Biochemist: The target is dihydrofolate reductase from Bacillota: MERKVILYLAMSLDGFIADKNGGVGWMDLANNGEAFEGDYGYAAFSAEVDTVLMGMTTYRQITQELSPGAWPYVGMECQVFTHGAPPPDANAVFTSEDPAEAVHRLKARSGRNIWVCGGAQLARRMMALDLIDVYQLTVMPVILGGGVRLFPPEGPALPLRLTRHTVCNGVVELVYVRRDAPPPV

The starting minibinder is: MTKEEIAEKFKVLFKERNIPENHHPVILNVFDREAAKIDISTFDDADQLALFDKFYAKLGLQQKIGN

The two are predicted to dock like this:
Amino acid sequence: MERKVILYLAMSLDGFIADKNGGVGWMDLANNGEAFEGDYGYAAFSAEVDTVLMGMTTYRQITQELSPGAWPYVGMECQVFTHGAPPPDANAVFTSEDPAEAVHRLKARSGRNIWVCGGAQLARRMMALDLIDVYQLTVMPVILGGGVRLFPPEGPALPLRLTRHTVCNGVVELVYVRRDAPPPV
Amino acid sequence: MTKEEIAEKFKVLFKERNIPENHHPVILNVFDREAAKIDISTFDDADQLALFDKFYAKLGLQQKIGN
């Protein structure tokens, strides 16, 4: 089976992945303190991937805000797209390679799926190049009203096919593939 | 409960719920950072379990942040 490029991230009901200031505190609105057992599907997803792709903004947010001192992607290859020269990190490869070239190179190797972690610029670039095979999107029960959009407001239409959905604690995960994608073998 | 006692109970829950080993340090890191913000001195087993469920769910949602 060909390795899949999976866009795996959450958005508000109205399509934003961060607030106006780039903050993600609005994600806490789904965690209202009610009893809930689970991780919203992360363990199952993470078992299917071996590579994570991200932009530098996402990398800084992970290392400085969300998970300082505890790299979440142990055992995965991590490519961070940047034109800068950040300090070395054993957990990541910093690259100025074009994302399309990176994806083609990664798909030429055997392995598990490739996770596009974010941010919006990388995700939009990958979508514009038609590099996303699976849209695995979590809809948070929040209308944000503004901020950083996942989908460009005047981008081309892309027909999709729903392959799976999960409802958990008011949060909806939707898994789509392109409608013209070949049926699974 | 002390911070150490809660962390040990988390490790039991990791086994009981078949949580992948590479996720354990991330959950414990979330606990370590958040424990300073709450009064855990009066926690019983039910409080500890609620805290575990909160941080395990938080781990899952944090991995969906894509800014």
């Amino acid at each position: 089976m060909e390795r899949k490029v999976i866009l795996y991230l959450a958005m508000s009901l109205d399509g934003f992945i961060a607030d106006k200031n780039g903050g993600v505190g609005w994600m806490d609105l789904a965690n209202n303190g009610e009893a809930f057992e689970g991780d919203y599907g992360y363990a199952a997803f993470s078992a299917e991937v071996d590579t994570v792709l991200m932009g530098m903004t996402t990398y800084r947010q992970i290392t400085q805000e969300l998970s300082p001192g505890a790299w979440p992607y142990v055992g995965m290859e991590c490519q961070v797209f940047t034109h800068g020269a950040p300090p070395p990190d054993a957990n990541a490869v910093f690259t100025s390679e074009d994302p399309a070239e990176a994806v083609h190179r990664l798909k030429a190797r055997s392995g598990r799926n490739i996770w596009v972690c974010g941010g919006a610029q990388l995700a939009r670039r990958m979508m514009a190049l038609d590099l996303i095979d699976v849209y695995q999107l979590t809809v948070m029960p929040v209308i944000l009203g503004g901020g950083v959009r996942l989908f460009p407001p005047e981008g081309p239409a892309l027909p999709l096919r729903l392959t799976r959905h999960t409802v958990c604690n008011g949060v909806v995960e939707l898994v789509y593939v392109r409608r013209d994608a070949p049926p699974p073998v | 409960m002390t911070k150490e006692e809660i962390a040990e109970k988390f490790k039991v829950l990791f086994k009981e719920r078949n949580i992948p080993e590479n996720h354990h340090p991330v959950i414990l890191n979330v606990f370590d950072r958040e424990a300073a913000k709450i009064d855990i001195s009066t926690f019983d087993d039910a409080d500890q379990l609620a805290l575990f469920d909160k941080f395990y769910a938080k781990l899952g949602l944090q991995q969906k942040i894509g800014n």

Structural biologist: All structures and binding effects here are computed estimates, awaiting experimental confirmation.

Biochemist: In binder helix 3, Lys58 forms a salt bridge with target Asp28, while Lys64 pairs with target Glu173 and hydrogen-bonds to Tyr8 and Thr138. Up, down, or flat: how does K58Y/K64N affect binding?

Structural biologist: Far down, by prediction, with no reliable placement of the binder. Losing these charge pairs is a plausible cause, though neither change is isolated. The start remains the incumbent, the design each trial builds on.

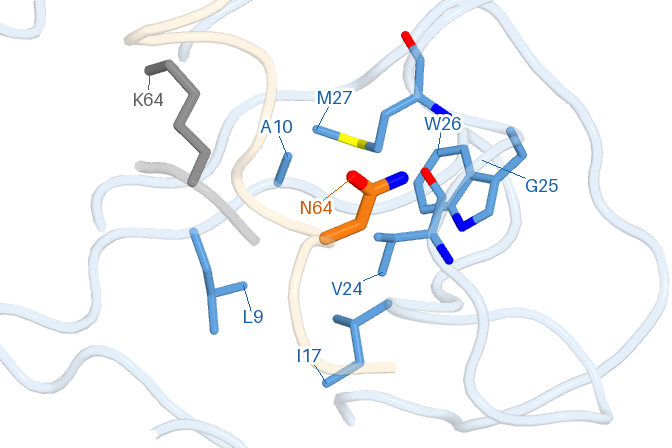
K64N overlaid on the earlier pose near target Leu9, Ala10 and Trp26, with the old side chain gray, the new orange and target residues blue. These views use one predicted model apiece and draw its polar contacts as dashes; some don't hold up in repeat predictions, and the text doesn't count them.

Biochemist: Binder Leu61, in helix 3, rests against target Tyr40 and Met140; the binder's terminal Asn67 touches target Ala18, Gly22 and Thr58. What happens to affinity with L61V/N67E?

Structural biologist: Predicted affinity falls sharply, and the binding geometry becomes uncertain. Valine may be too short, or glutamate's charge unwelcome, or both.

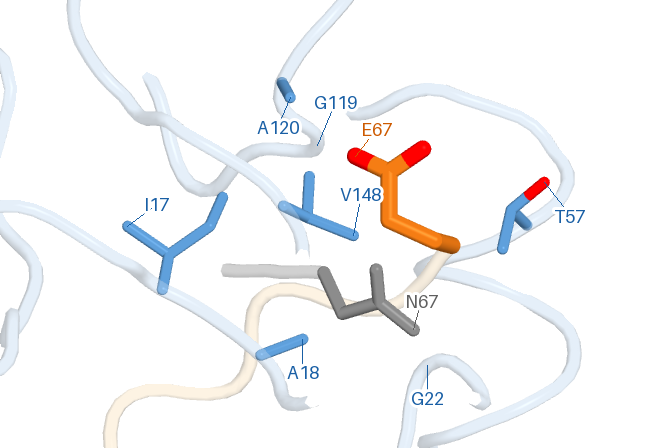
N67E overlaid on the earlier pose near target Ala18, Gly22 and Thr57.

Biochemist: Pro25, in binder helix 2, only grazes target Ala70. Is P25W a stronger or weaker binder than the incumbent?

Structural biologist: Weaker, as modelled. Tryptophan lies against target Ala70 and Val74, but binder Asn29 and Arg33 lose interactions with target Pro68. The bulky ring may displace the helix.

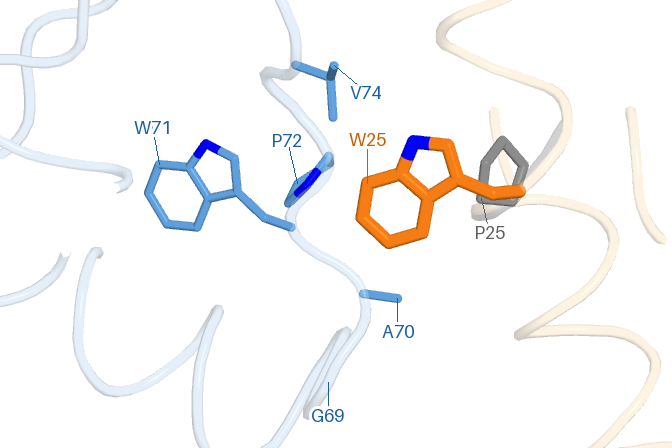
P25W beside target Ala70, Pro72 and Val74.

Biochemist: Gly60, in binder helix 3, brushes target Asp39 and Tyr42. Say we engineer in G60A: gain, loss, or no real change?

Structural biologist: A predicted loss. Alanine meets target Asp39, while binder His23 switches its hydrogen bond from target Ser46 to Tyr42. Even a methyl group may crowd this spot.

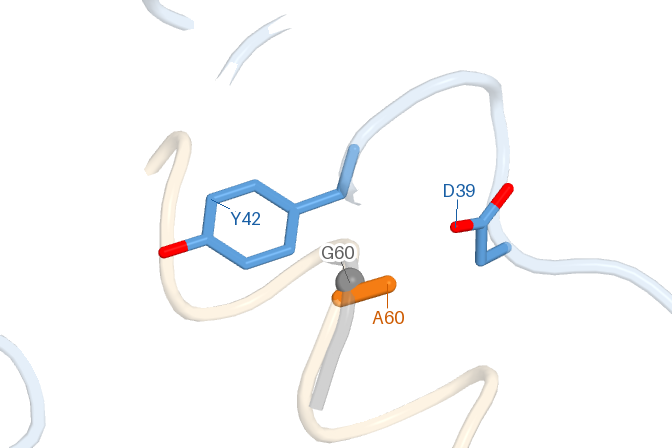
G60A beside target Asp39 and Tyr42.

Biochemist: Further along that helix, Gln62 hydrogen-bonds to the backbone of target Leu66. Is Q62V worth synthesizing for tighter binding?

Structural biologist: No, it is expected to bind worse. Valine touches target Leu66, but its side chain cannot hydrogen-bond, which probably matters here.

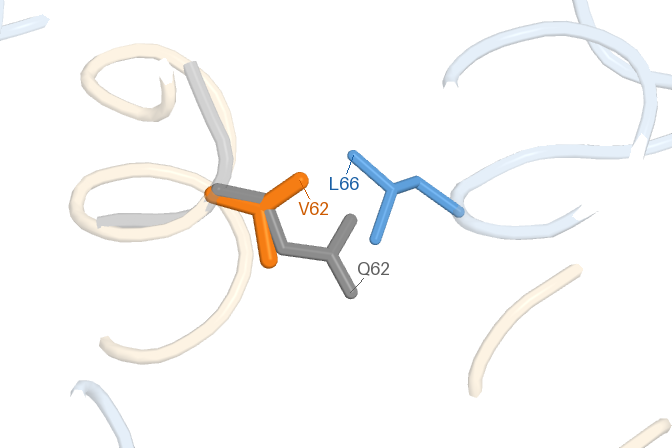
Q62V beside target Leu66.

Biochemist: Back to binder Leu61, against target Tyr40 and Met140. Your verdict on L61Y: a help, a hindrance, or neither?

Structural biologist: A predicted hindrance. Tyrosine keeps those partners, reaches target Met27 and hydrogen-bonds to Asp28, but binder Gln63 leaves target Trp115. Leucine may simply fit best, despite tyrosine's extra contacts.

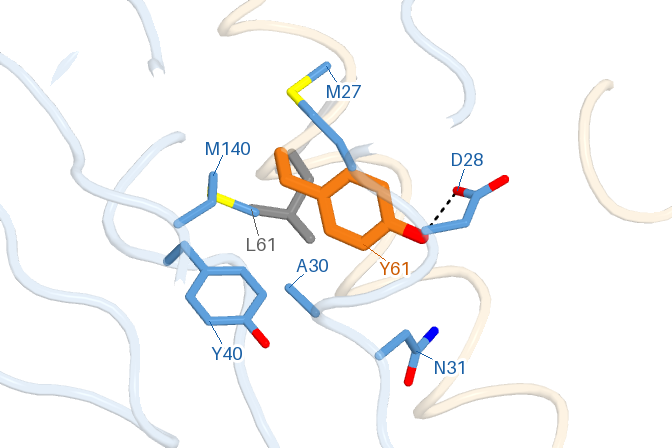
L61Y among target Met27, Asp28, Tyr40 and Met140.

Biochemist: Arg17, in binder helix 1, pairs with target Glu37, and binder Lys64 with target Glu173. Does R17D/K64H send binding up, down, or leave it flat?

Structural biologist: Steeply down in the prediction, with no dependable bound arrangement. Aspartate may repel target Glu37, and histidine probably lacks lysine's reach and charge. Their separate costs are unknown.

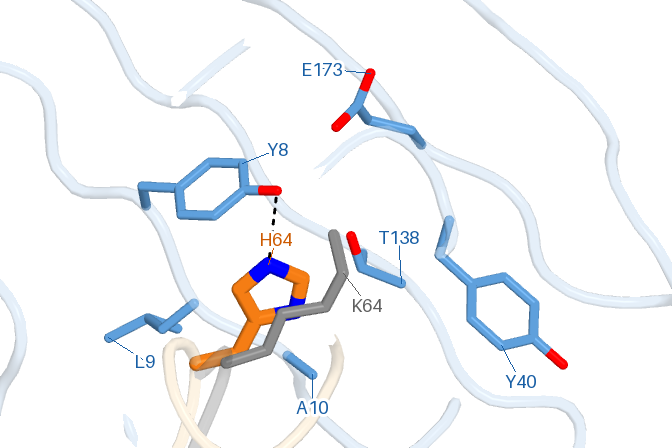
K64H among target Tyr8, Thr138 and Glu173.

Biochemist: His23, in binder helix 2, contacts target Tyr42, Ala43 and Ser46. Gly66, in the binder's tail, skims target Thr58 and Cys117. What does H23Y/G66L do to affinity?

Structural biologist: Computed affinity holds about steady, so the incumbent stays. Tyrosine hydrogen-bonds to target Asp39, and leucine nestles against target Thr58, Ile62 and Cys117. Hydrogen bonds lost by binder Asn22, Gln62 and Lys64 may offset those additions.

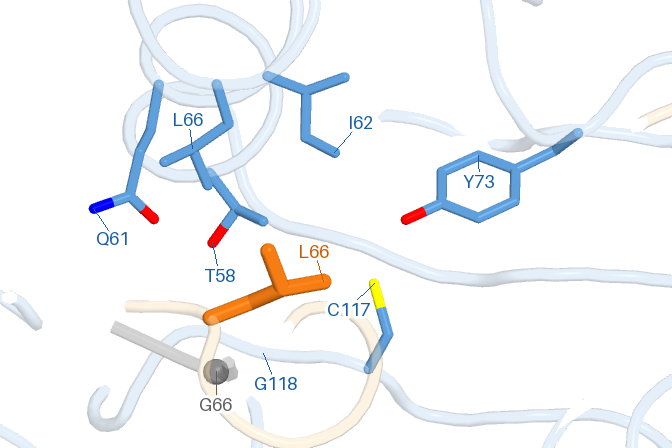
G66L among target Thr58, Ile62 and Cys117.

Biochemist: Also in the tail, binder Ile65 touches target Val24, Met27 and Leu66. Is I65F stronger or weaker than the incumbent?

Structural biologist: Stronger, by prediction, and it becomes the incumbent. Phenylalanine gives up target Leu66, keeps Val24 and Met27, and adds Ala10, Trp26 and Met140. Its ring probably fills this hydrophobic pocket more completely.

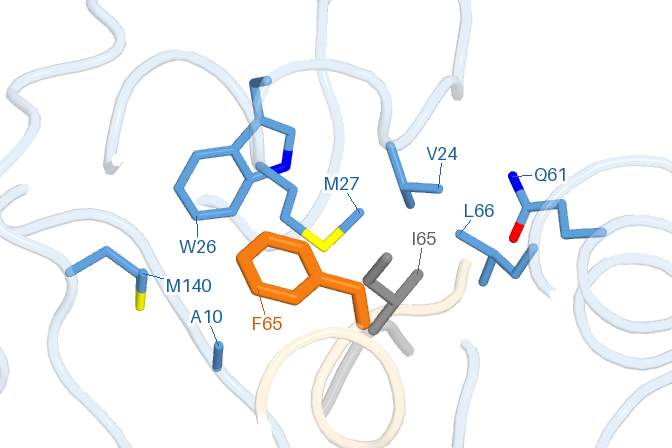
I65F among target Ala10, Val24, Trp26, Met27 and Met140.

Biochemist: Binder Arg17 has that salt bridge to target Glu37. Say we introduce R17G: gain, loss, or no real change?

Structural biologist: No real change in modelled binding, so arginine stays. Glycine makes no lasting target contact, suggesting the bridge is dispensable, perhaps because water competes for those charges.

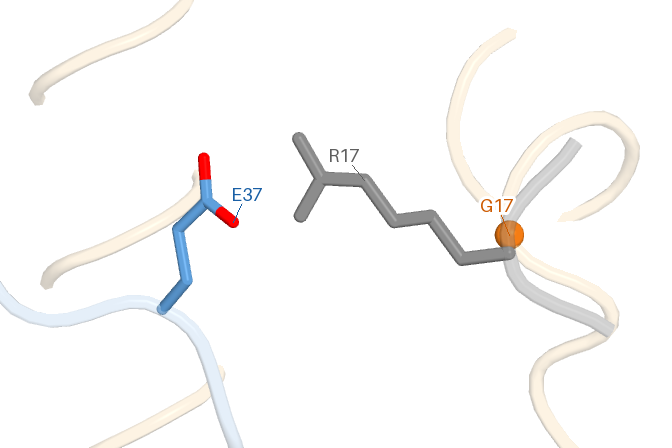
R17G near target Glu37.

Biochemist: Neither Met1, at the binder's beginning, nor Asp47, in its helix 3, touches the target consistently. Is M1P/D47E worth making for tighter binding?

Structural biologist: Yes, likely: predicted binding improves, and both changes join I65F in the incumbent. Neither new residue engages the target, so the contacts don't explain it.

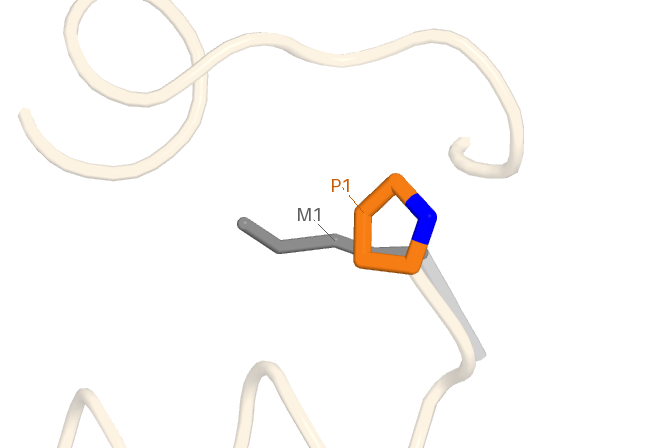
M1P, with no target residue close enough to show.

Biochemist: Asn29, in binder helix 2, touches target Ala70 and hydrogen-bonds to the backbone of Pro68; binder Gly66 grazes target Thr58 and Cys117. Is N29H/G66K a help, a hindrance, or neither?

Structural biologist: A hindrance, as computed. Histidine touches target Pro68 and Ala70 without the hydrogen bond, while lysine bonds to target Tyr73 beside Ile62 and Leu66. The lost bond or a charge among greasy neighbours could be responsible.

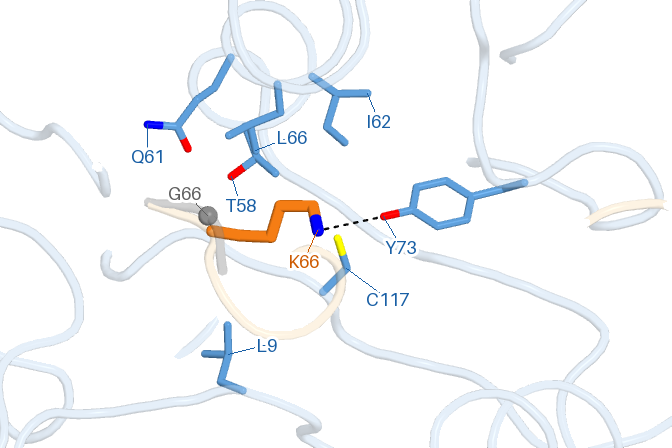
G66K among target Ile62, Leu66 and Tyr73.

Biochemist: Binder Asn67 now sits against target Ala18, Thr57 and Val148, its backbone bonded to target Thr58 and Gln61. Up, down, or flat for N67H?

Structural biologist: Predicted binding goes down. Histidine trades that network for contact with target Ile17, suggesting the ring fits poorly where asparagine sits.

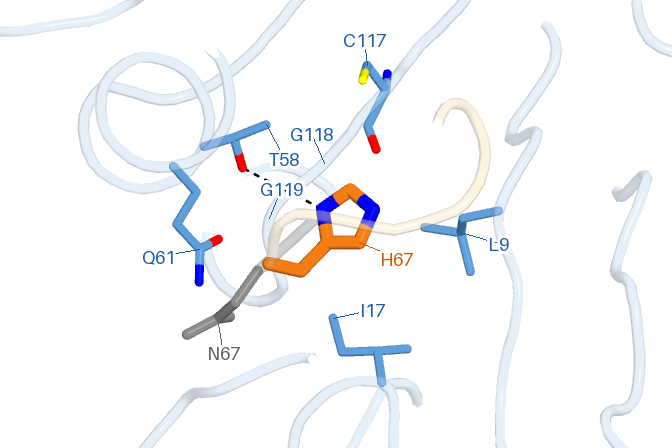
N67H near target Ile17, Thr58 and Gln61.

Biochemist: Ile6, in binder helix 1, has no persistent target contact; Leu59, in helix 3, leans on target Tyr42. What happens to affinity with I6L/L59F?

Structural biologist: Modelled affinity rises, and the incumbent takes both changes. Binder Leu6 stays off the interface, while Phe59 meets target Tyr42. Aromatic packing may outweigh the interactions binder Gln63 loses with target Tyr73 and Trp115, but neither change can be credited alone.

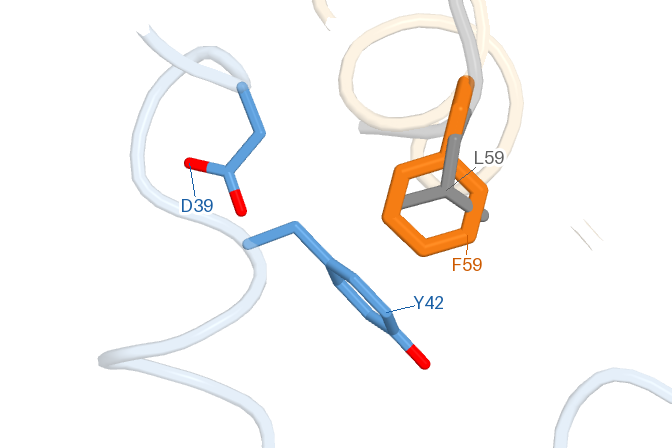
L59F beside target Asp39 and Tyr42.

Biochemist: Binder Gly66 still only brushes target Thr58, Cys117 and their neighbours. Is G66S stronger or weaker than the incumbent?

Structural biologist: Neither; it is predicted to be about on par, and glycine stays. Serine hydrogen-bonds to target Thr58 and the backbone of Cys117, but binder Asn67 loses backbone bonds to target Thr58 and Gln61, possibly an even exchange.

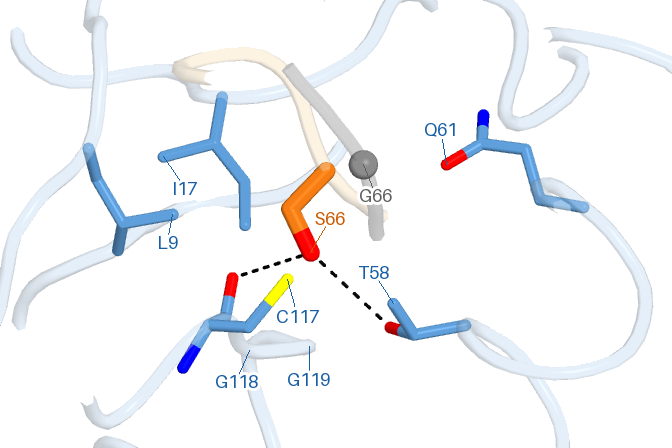
G66S near target Thr58, Gln61 and Cys117.

Biochemist: Binder Asn29 bonds to target Pro68, and binder Asn67 rests against target Ala18, Thr57 and Val148. Say we build N29A/N67Y: gain, loss, or no real change?

Structural biologist: A computed loss. Alanine drops the hydrogen bond and scarcely reaches target Ala70. Tyrosine adds target Gly22 but loses Val148 and the bond to Thr58's backbone. Either change could be at fault.

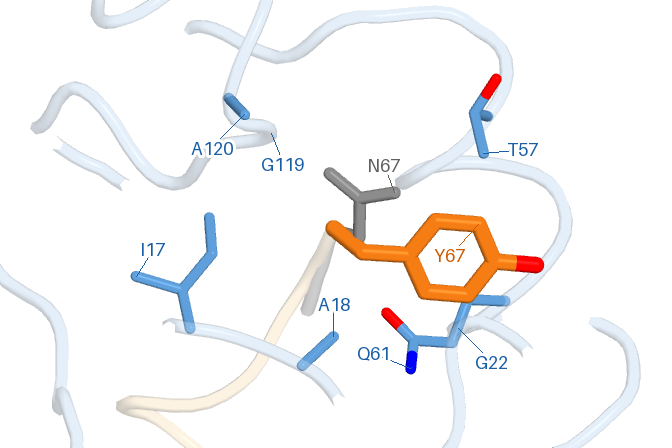
N67Y among target Ala18, Gly22, Thr57 and Gln61.

Biochemist: Which design comes out best?

Structural biologist: M1P/I6L/D47E/L59F/I65F, with a confidently modelled interface and far better predicted binding than the start: PTKEELAEKFKVLFKERNIPENHHPVILNVFDREAAKIDISTFDDAEQLALFDKFYAKFGLQQKFGN

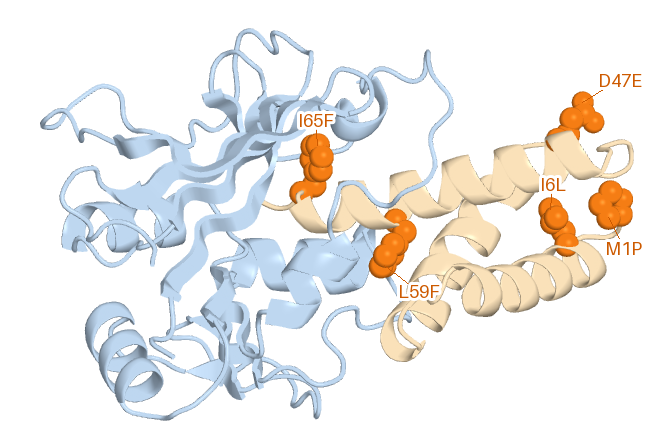
The final complex, with the target pale blue, the binder pale orange and side chains differing from the start as orange spheres.

Biochemist: What does this target want from a binder?

Structural biologist: The predictions favor an interface carried by binder helix 3 and the tail, supported by polar His23 and Asn29 in helix 2. The clearest preference is an aromatic ring at binder position 65, against target Val24, Trp26 and Met140. Binder Lys64 appears to need its length and charge to reach target Glu173, and binder Phe59 seems to suit target Tyr42, though both inferences rest on paired changes.

Elsewhere on the binder, they favor tiny Gly60, medium-sized hydrophobic Leu61, hydrogen-bonding Gln62 and compact, polar Asn67. Arg17 looks dispensable, and position 66 tolerates serine. They disfavor tryptophan at 25, rings at 61 or 67, and new contacts that come at the expense of existing hydrogen bonds.